# Fitting a helical minibinder to a stage 0 sporulation protein A homolog

The surface this binder covers is mostly helical, with a short stretch of strand and a bit of loop, and it mixes hydrophobic side chains with charged ones. It belongs to the stage 0 sporulation protein A homolog from a Lachnospiraceae bacterium, and the sequence used here may be just one domain of that protein.

Target sequence: MRHVLIADDMPTILEQAREIIGDRYRVTAATSGEEILATAQNGDPDVILLDMYLDQTDTTEVLKELKSNDATKTIPVIMTASDASVMEISRYYKAGACDFMKKPFVENILFRRIEVACALKEAGLYDLI

Starting minibinder, 82 residues: MKSFYKNFSAEEIDNILDELIKSGASPKDIIEVLKYRRRFVKNDVKYRETKDPKERKRIKERDKKAVKKFKKHLEEFLKRKQ

Modelled complex:
């Protein structure tokens, strides 16, 4: 069973994600930069959904740290937010994010974006996304 | 977010991705659209950051070519769905 790490501190978003994908994916949550890094390294998730505006967290730096660590650099990261400027999206692509997805989640879109991210990992196409 | 090029914005690409996903597009087709999304985002940012009118014109022309290629790939995808 594939593993999704959701880094989001909004209880409603976490509940929504578990309800949508919890039947097919093992879902773990993280709410701080420290927790994200520890969970990613120890749990080896297949995909990370990383909220752009996680409270008290420099998520750009978290993403850079994930991509600089051999244990976690191959984990695809999808950035999530209610809204984002093209400048913000570009910054996260440069830092190593493979995709961006709006919140709140739409069921079939969430499934497909996770499926695509997993396929990128399996194909070794990390540099493309 | 509003389009700066009036052909495709990041928002318009997201809408196309959503429609492709709803129509059952393969992971490979979705990956190709994501590659174009990254290209369009990169071009948009570069255009906004560039002050030289000649270089701004070059960026617009590169973007026009990418848009044409994307439209061809999208038409080919829709053909396969039939």
């Amino acid at each position: 069973m594939r593993h999704v790490l959701i880094a989001d501190d909004m209880p409603t978003i976490l509940e929504q994600a578990r309800e949508i994908i919890g039947d097919r994916y093992r879902v773990t949550a993280a709410t701080s930069g420290e927790e994200i890094l520890a969970t990613a390294q120890n749990g080896d998730p297949d995909v990370i959904l990383l909220d752009m505006y996680l409270d008290q967290t420099d998520t750009t730096e978290v993403l850079k740290e994930l991509k600089s660590n051999d244990a976690t650099k191959t984990i695809p990261v999808i950035m999530t937010a209610s809204d984002a400027s093209v400048m913000e999206i570009s910054r996260y692509y440069k830092a190593g994010a493979c995709d961006f997805m709006k919140k709140p989640f739409v069921e079939n879109i969430l499934f497909r974006r996770i499926e695509v991210a997993c396929a990128l990992k399996e194909a070794g196409l990390y540099d493309l996304i | 977010m509003k389009s700066f090029y009036k052909n495709f914005s990041a928002e318009e690409i997201d809408n196309i991705l959503d429609e492709l996903i709803k129509s059952g597009a393969s992971p490979k087709d979705i990956i190709e659209v994501l590659k174009y999304r990254r290209r369009f985002v990169k071009n948009d940012v570069k255009y906004r950051e560039t002050k030289d009118p000649k270089e701004r014109k070059r960026i617009k022309e590169r973007d026009k070519k990418a848009v044409k290629k994307f439209k061809k790939h999208l038409e080919e995808f829709l053909k396969r769905k039939q």

Every structure and binding change below is a computational prediction, not an observation. Each round makes one or two swaps in the baseline, meaning the best design so far. The first baseline is the starting binder, which the model cannot place on the target with any confidence.

## Round 1: Glu11Ser

Were the binder to take on Glu11Ser, the predicted result would be no real change in binding. The swap removes a negative charge from helix 1, but neither version docks reliably, so there are no contacts to compare. Glu11 stays.

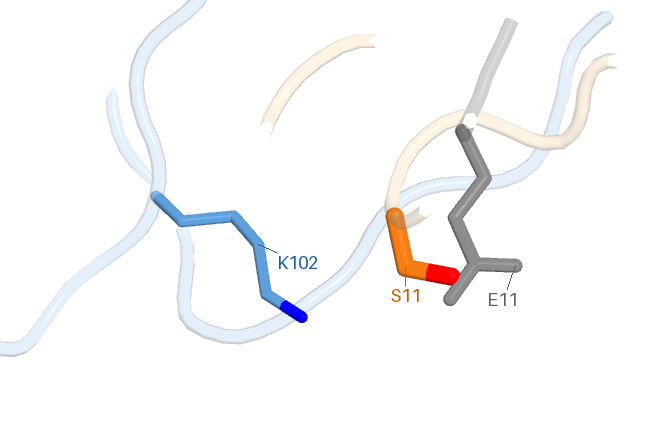
Glu11Ser, with the old side chain in gray, the new one in orange and the target's Lys102 in blue. Throughout, dashed lines are the polar contacts of just the one model drawn; some don't hold up in repeat predictions, and the text doesn't count them.

## Round 2: Leu34Phe

Here's what Leu34Phe does to this binder: it leaves predicted affinity about where it was. A larger, aromatic side chain at this spot in helix 2 still gives no trustworthy binding mode, and the baseline keeps its leucine.

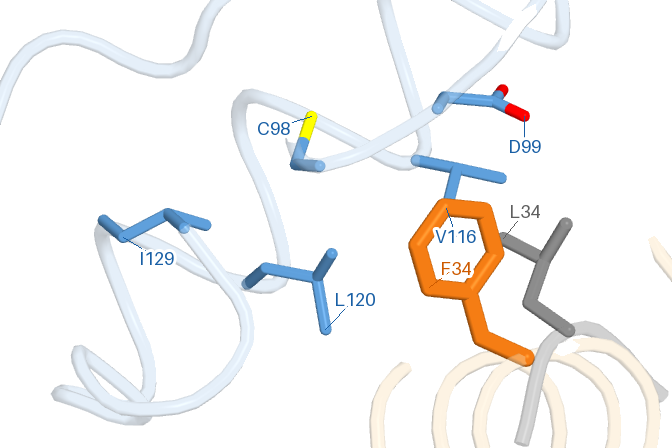
Leu34Phe with target residues Cys98, Asp99, Val116, Leu120 and Ile129.

## Round 3: Arg37Leu and Arg38Lys

For Arg37Leu with Arg38Lys, the computed binding outlook is negative. Helix 2 loses a positive charge at 37 and keeps one, on a smaller group, at 38. With the placement uncertain before and after, contacts cannot explain the loss, and neither swap can be blamed alone. Both are dropped.

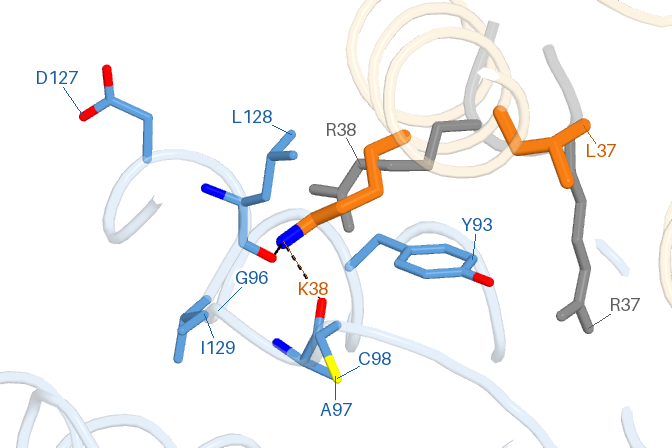
Arg37Leu and Arg38Lys with target residues including Tyr93, Ala97, Leu128 and Ile129.

## Round 4: Val45Ala

If Val45Ala is engineered into this binder, the target is expected to find it much the same partner. Trimming this helix 2 side chain leaves the docking unresolved, and the swap is not kept.

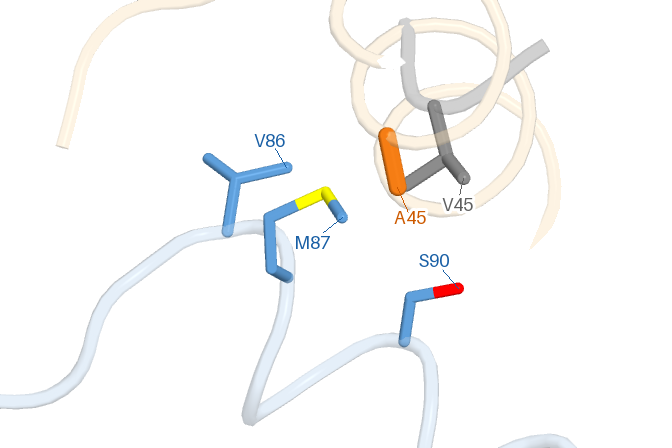
Val45Ala with the target's Val86, Met87 and Ser90.

## Round 5: Arg37Lys

Were the binder to take on Arg37Lys, the result would be an improvement in predicted binding. The model now settles on a definite placement. From helix 2, Lys37 forms a salt bridge with the target's Asp99 and a hydrogen bond to the backbone of Phe100, both strand residues. It also lies near the target's Arg113, a like charge.

Arginine is positive too, so the gain presumably comes from shape: lysine's compact amine may fit where a broad guanidinium group does not. That is an inference, since there is no dependable view of Arg37 to compare. Lys37 enters the baseline.

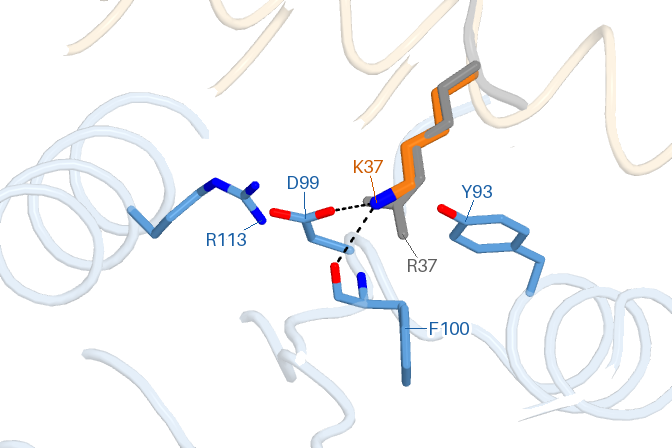
Arg37Lys with target residues Tyr93, Asp99, Phe100 and Arg113.

## Round 6: Leu17Ala

Here's what Leu17Ala does: it keeps modelled affinity essentially unchanged. Leu17, in helix 1, rests against the target's Arg113, while alanine makes no lasting contact. That bit of packing appears to contribute little in this baseline. With nothing gained, Leu17 remains.

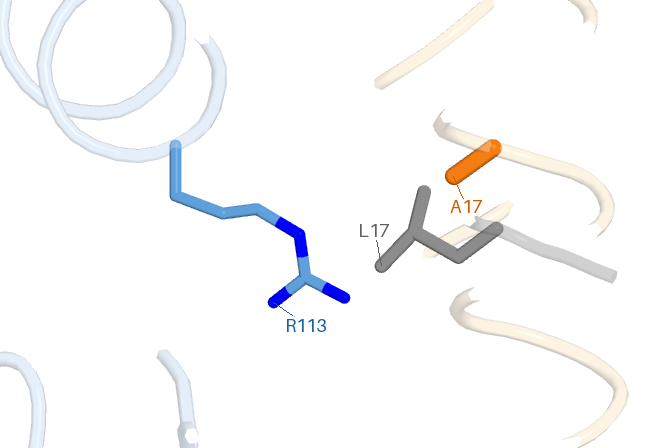
Leu17Ala with the target's Arg113.

## Round 7: Asp18Asn and Arg38Lys

The predicted binding outlook for Asp18Asn plus Arg38Lys is neutral. In helix 1, Asn18 still leans on the target's Ile109 but, being uncharged, gives up the aspartate's salt bridge to Arg113. In helix 2, Arg38 lies against the target's Tyr93 and Leu128 and hydrogen-bonds to the backbones of Tyr93, Ala97 and Leu128. Lys38 retains only the packing with Tyr93.

The contacts do not explain why losing these interactions costs so little. Neither swap is carried forward from this round.

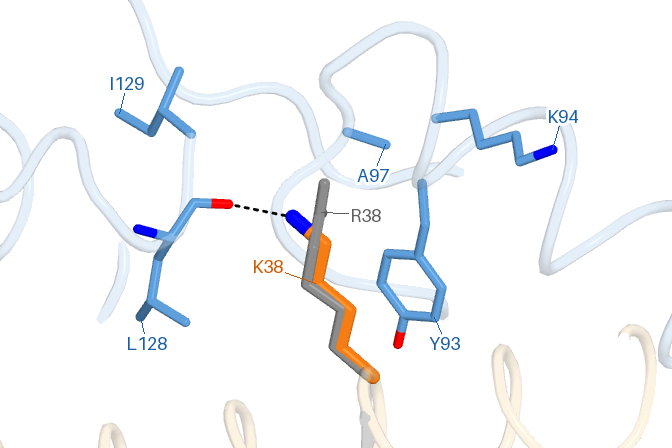
Arg38Lys with target residues Tyr93, Lys94, Ala97, Leu128 and Ile129.

## Round 8: Pro27Met

Engineer Pro27Met into this binder and the target is predicted to find it an equivalent partner. Pro27, early in helix 2, only grazes the target's Glu115, Val116 and Ala119, and the longer methionine settles against all of them. Fuller contact here is apparently not enough to matter, so the baseline is unchanged.

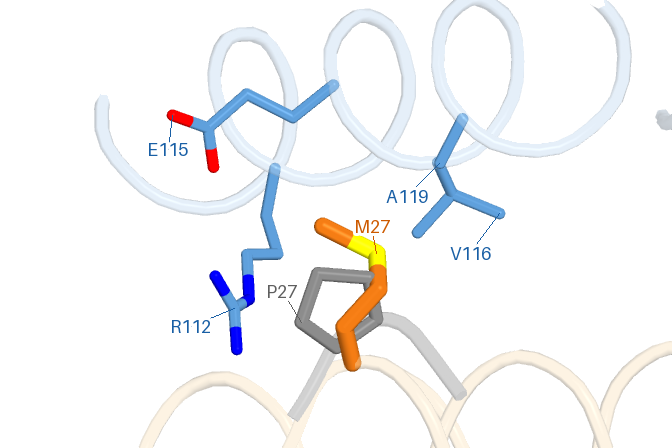
Pro27Met with the target's Arg112, Glu115, Val116 and Ala119.

## Round 9: Pro27Asp and Lys42Leu

Were the binder to take on Pro27Asp and Lys42Leu, the result would be a large improvement in computed binding. Asp27 trades proline's glancing contacts for a salt bridge with the target's Arg112. Farther along helix 2, where Lys42 has no consistent partner, Leu42 nestles against the target's Ser90 and Lys94. The binder's Ile31 also gains contact with the target's Val116.

Both swaps make chemical sense. One offers an acid to an arginine, and the other replaces a positive charge near a target lysine with a nonpolar group that can lie along its carbon chain. Since they arrive together, the credit cannot be divided. Both join the baseline.

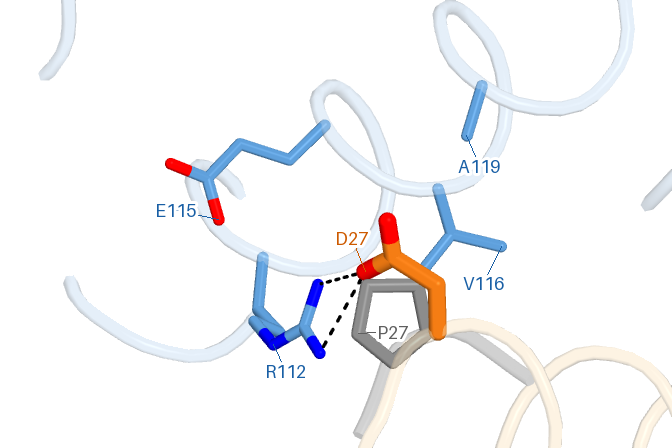
Pro27Asp with the target's Arg112, Glu115, Val116 and Ala119.

## Round 10: Asp14Ser

Here's what Asp14Ser does to this binder: it lowers predicted affinity. Asp14, in helix 1, forms a salt bridge with the target's Arg113, though it also sits near the target's negative Asp99. Serine merely brushes Arg113. Elsewhere, binder Leu34 picks up contact with Asp99, and binder Glu49 loses contact with the target's Met87.

The likely reading is that the salt bridge is worth more than relief from the nearby like charge. Asp14 stays.

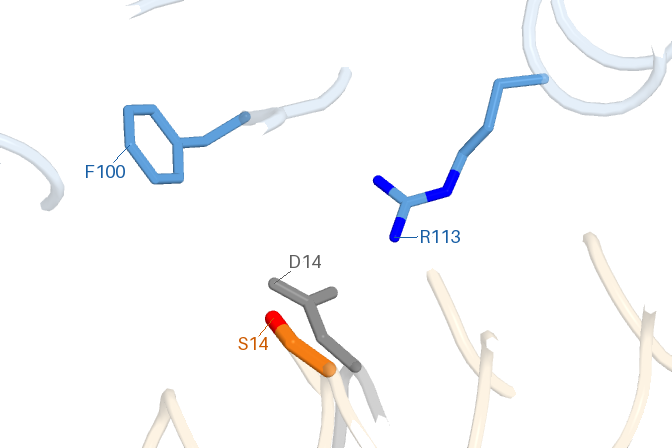
Asp14Ser with target residues Phe100 and Arg113.

## Round 11: Ser3Lys

For Ser3Lys, the modelled binding outlook is neutral. Position 3 is in a loop near the binder's N-terminus, and neither side chain engages the target steadily, so the added charge seems to have nothing to act on. The swap is set aside.

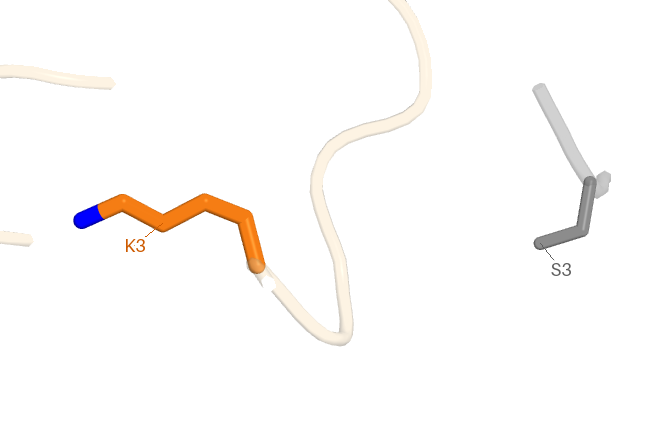
Ser3Lys, with the old binder laid onto the new pose and no target residue close enough to draw.

## Round 12: Arg38Lys

If Arg38Lys alone is engineered into this binder, the target is expected to find it a tighter partner. In the present baseline, Arg38 sits against the target's Tyr93 and Ile129, without the backbone hydrogen bonds seen in round 7. Lys38 preserves that packing and adds a hydrogen bond to the backbone of Ile129. The binder's Leu34 now meets Ile129 as well.

The same swap is part of a losing pair in round 3 and a neutral pair in round 7. Its companions may mask a benefit there, or lysine may help only in the interface as it stands after round 9. Lys38 goes into the baseline.

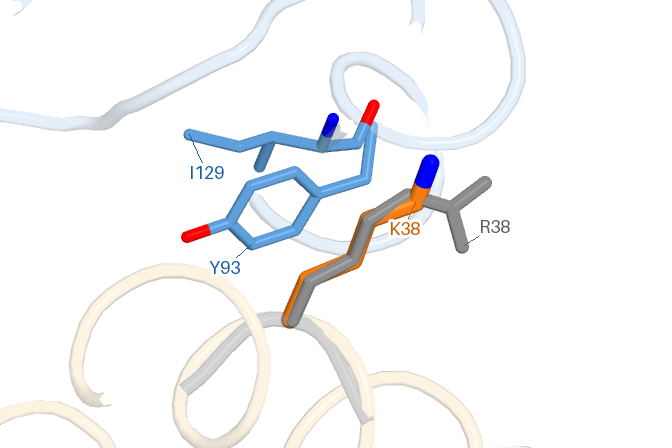
Arg38Lys with the target's Tyr93 and Ile129.

## Round 13: Leu34Ala

Were the binder to take on Leu34Ala, the result would be a large loss of predicted binding. Leu34 presses against the target's Ile129, whereas alanine makes no stable contact. Its neighbors in helix 2 suffer too: Lys35 loses its packing with Ile129, and Lys38 loses its hydrogen bond to that residue's backbone. Binder Asp14 is no longer close to the target's Asp99, but any relief there fails to compensate.

Leucine's hydrophobic bulk probably helps hold the target's C-terminus where those lysines can reach it. Leu34 is retained.

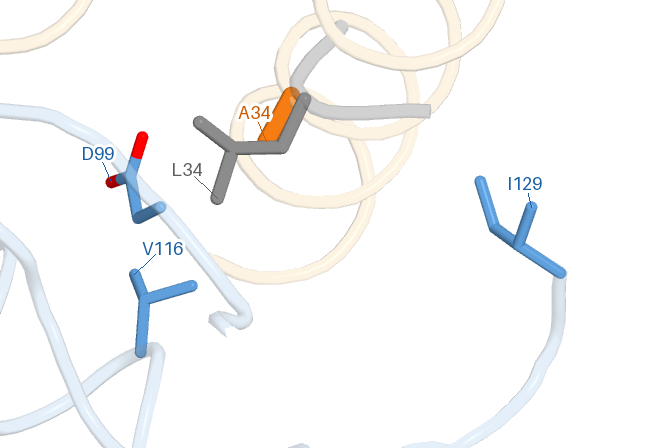
Leu34Ala with target residues Asp99, Val116 and Ile129.

## Round 14: Val45Ala

Here's what Val45Ala does in the current baseline: it leaves computed affinity about the same. Val45 covers the target's Val86, Met87 and Ser90, while alanine reaches only Met87. The binder's Arg48 also comes to rest on Met87, which may offset the lost packing. Val45 stays.

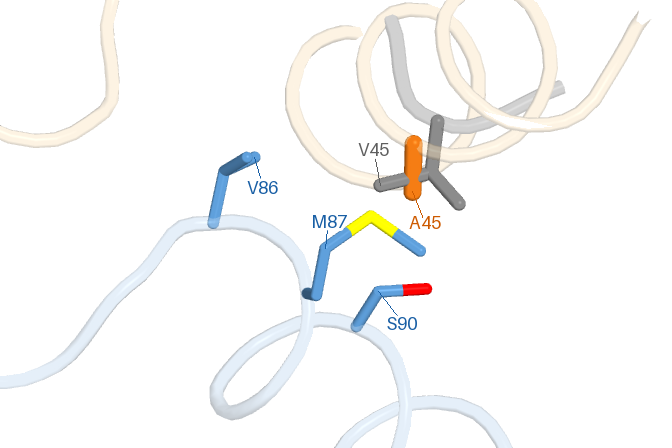
Val45Ala with target residues Val86, Met87 and Ser90.

## Round 15: Asp18Asn and Asp44Glu

The predicted binding outlook for Asp18Asn with Asp44Glu is neutral. In this baseline Asp18 touches the target's Ile109 but has no salt bridge to lose. Asn18 keeps that contact and adds a hydrogen bond to the target's Arg113. In helix 2, Asp44 only skims the target's Val86, and the longer glutamate lies properly against it. These additions bring no clear benefit, and neither swap is adopted.

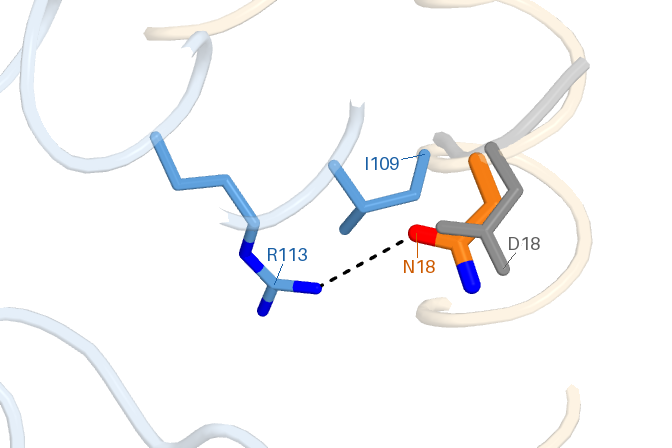
Asp18Asn with the target's Ile109 and Arg113.

## Round 16: Ile21Thr and Ala25Gly

With Ile21Thr and Ala25Gly engineered in, the target is predicted to find this binder a far looser partner. Locally, little changes. Thr21 in helix 1 contacts the target's Ile109 and Arg112 as isoleucine does, and Gly25 in the following loop keeps the backbone hydrogen bond to Arg112.

The differences lie farther off. Binder Asp14 loses its salt bridge to Arg113 and its closeness to Asp99, and binder Lys37 loses its salt bridge to Asp99. New packing of binder Lys35 with target Leu128, and of binder Leu42 with target Tyr93, does not make up for this. A smaller, more polar side chain and a more flexible loop may let the helices shift, though either swap could be responsible. Both are rejected.

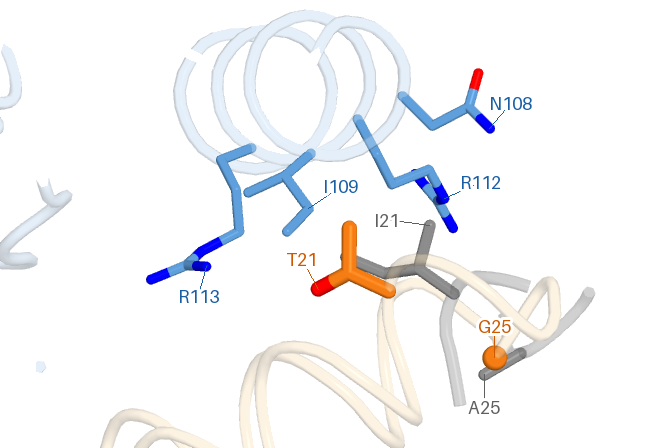
Ile21Thr and Ala25Gly with target residues Asn108, Ile109, Arg112 and Arg113.

## Round 17: Lys22Arg and Val45Ala

Were the binder to take on Lys22Arg and Val45Ala, the modelled result would be no appreciable change in binding. Position 22 in helix 1 exchanges a faint contact with the target's Asn108 for a faint one with Val106. As in round 14, Ala45 gives up Val86 and Ser90 but keeps Met87, where binder Arg48 joins it. The baseline stands.

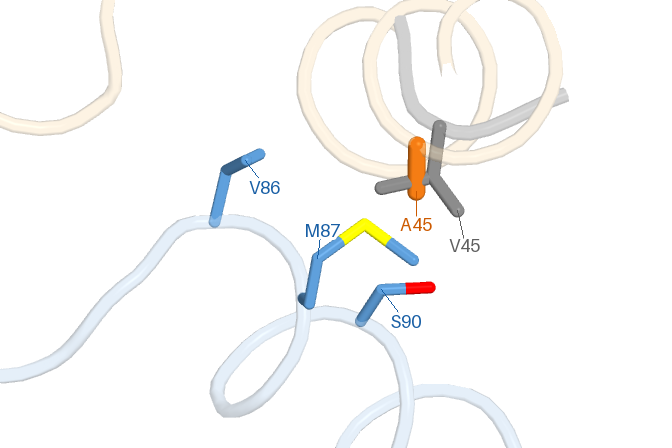
Val45Ala with the target's Val86, Met87 and Ser90.

## The resulting design

The best design overall is the one from round 12, carrying Pro27Asp, Arg37Lys, Arg38Lys and Lys42Leu. It is predicted to bind far better than the start, with a confidently modelled interface.

Final sequence: MKSFYKNFSAEEIDNILDELIKSGASDKDIIEVLKYKKRFVLNDVKYRETKDPKERKRIKERDKKAVKKFKKHLEEFLKRKQ

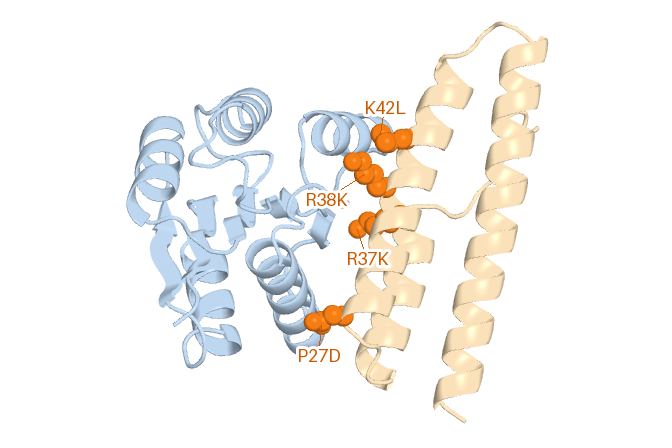
The whole final complex, with the target in pale blue, the binder in pale orange and the side chains that differ from the start as orange spheres.

## What this target wants from a binder

The predictions favor well-placed charges: lysine at binder position 37 for the target's Asp99 and the Phe100 backbone, and aspartate at 14 for Arg113. They also favor aspartate at 27, facing Arg112, together with leucine at 42, against Ser90 and Lys94, though these are tested only as a pair.

Around the target's Ile129, the model prefers a sizeable hydrophobic residue at 34, here leucine, and lysine over arginine at 38 once the other swaps are in place. Binder Ile30, Ile31 and Val41 add nonpolar contact with the target's helices but are never varied. Positions 3, 17, 18, 22, 44 and 45 tolerate the swaps tried, with no predicted gain.

The changes to avoid, going by the predictions, are cutting Leu34 back to alanine, removing the acid at 14, giving up the lysine at 37, and combining threonine at 21 with glycine at 25.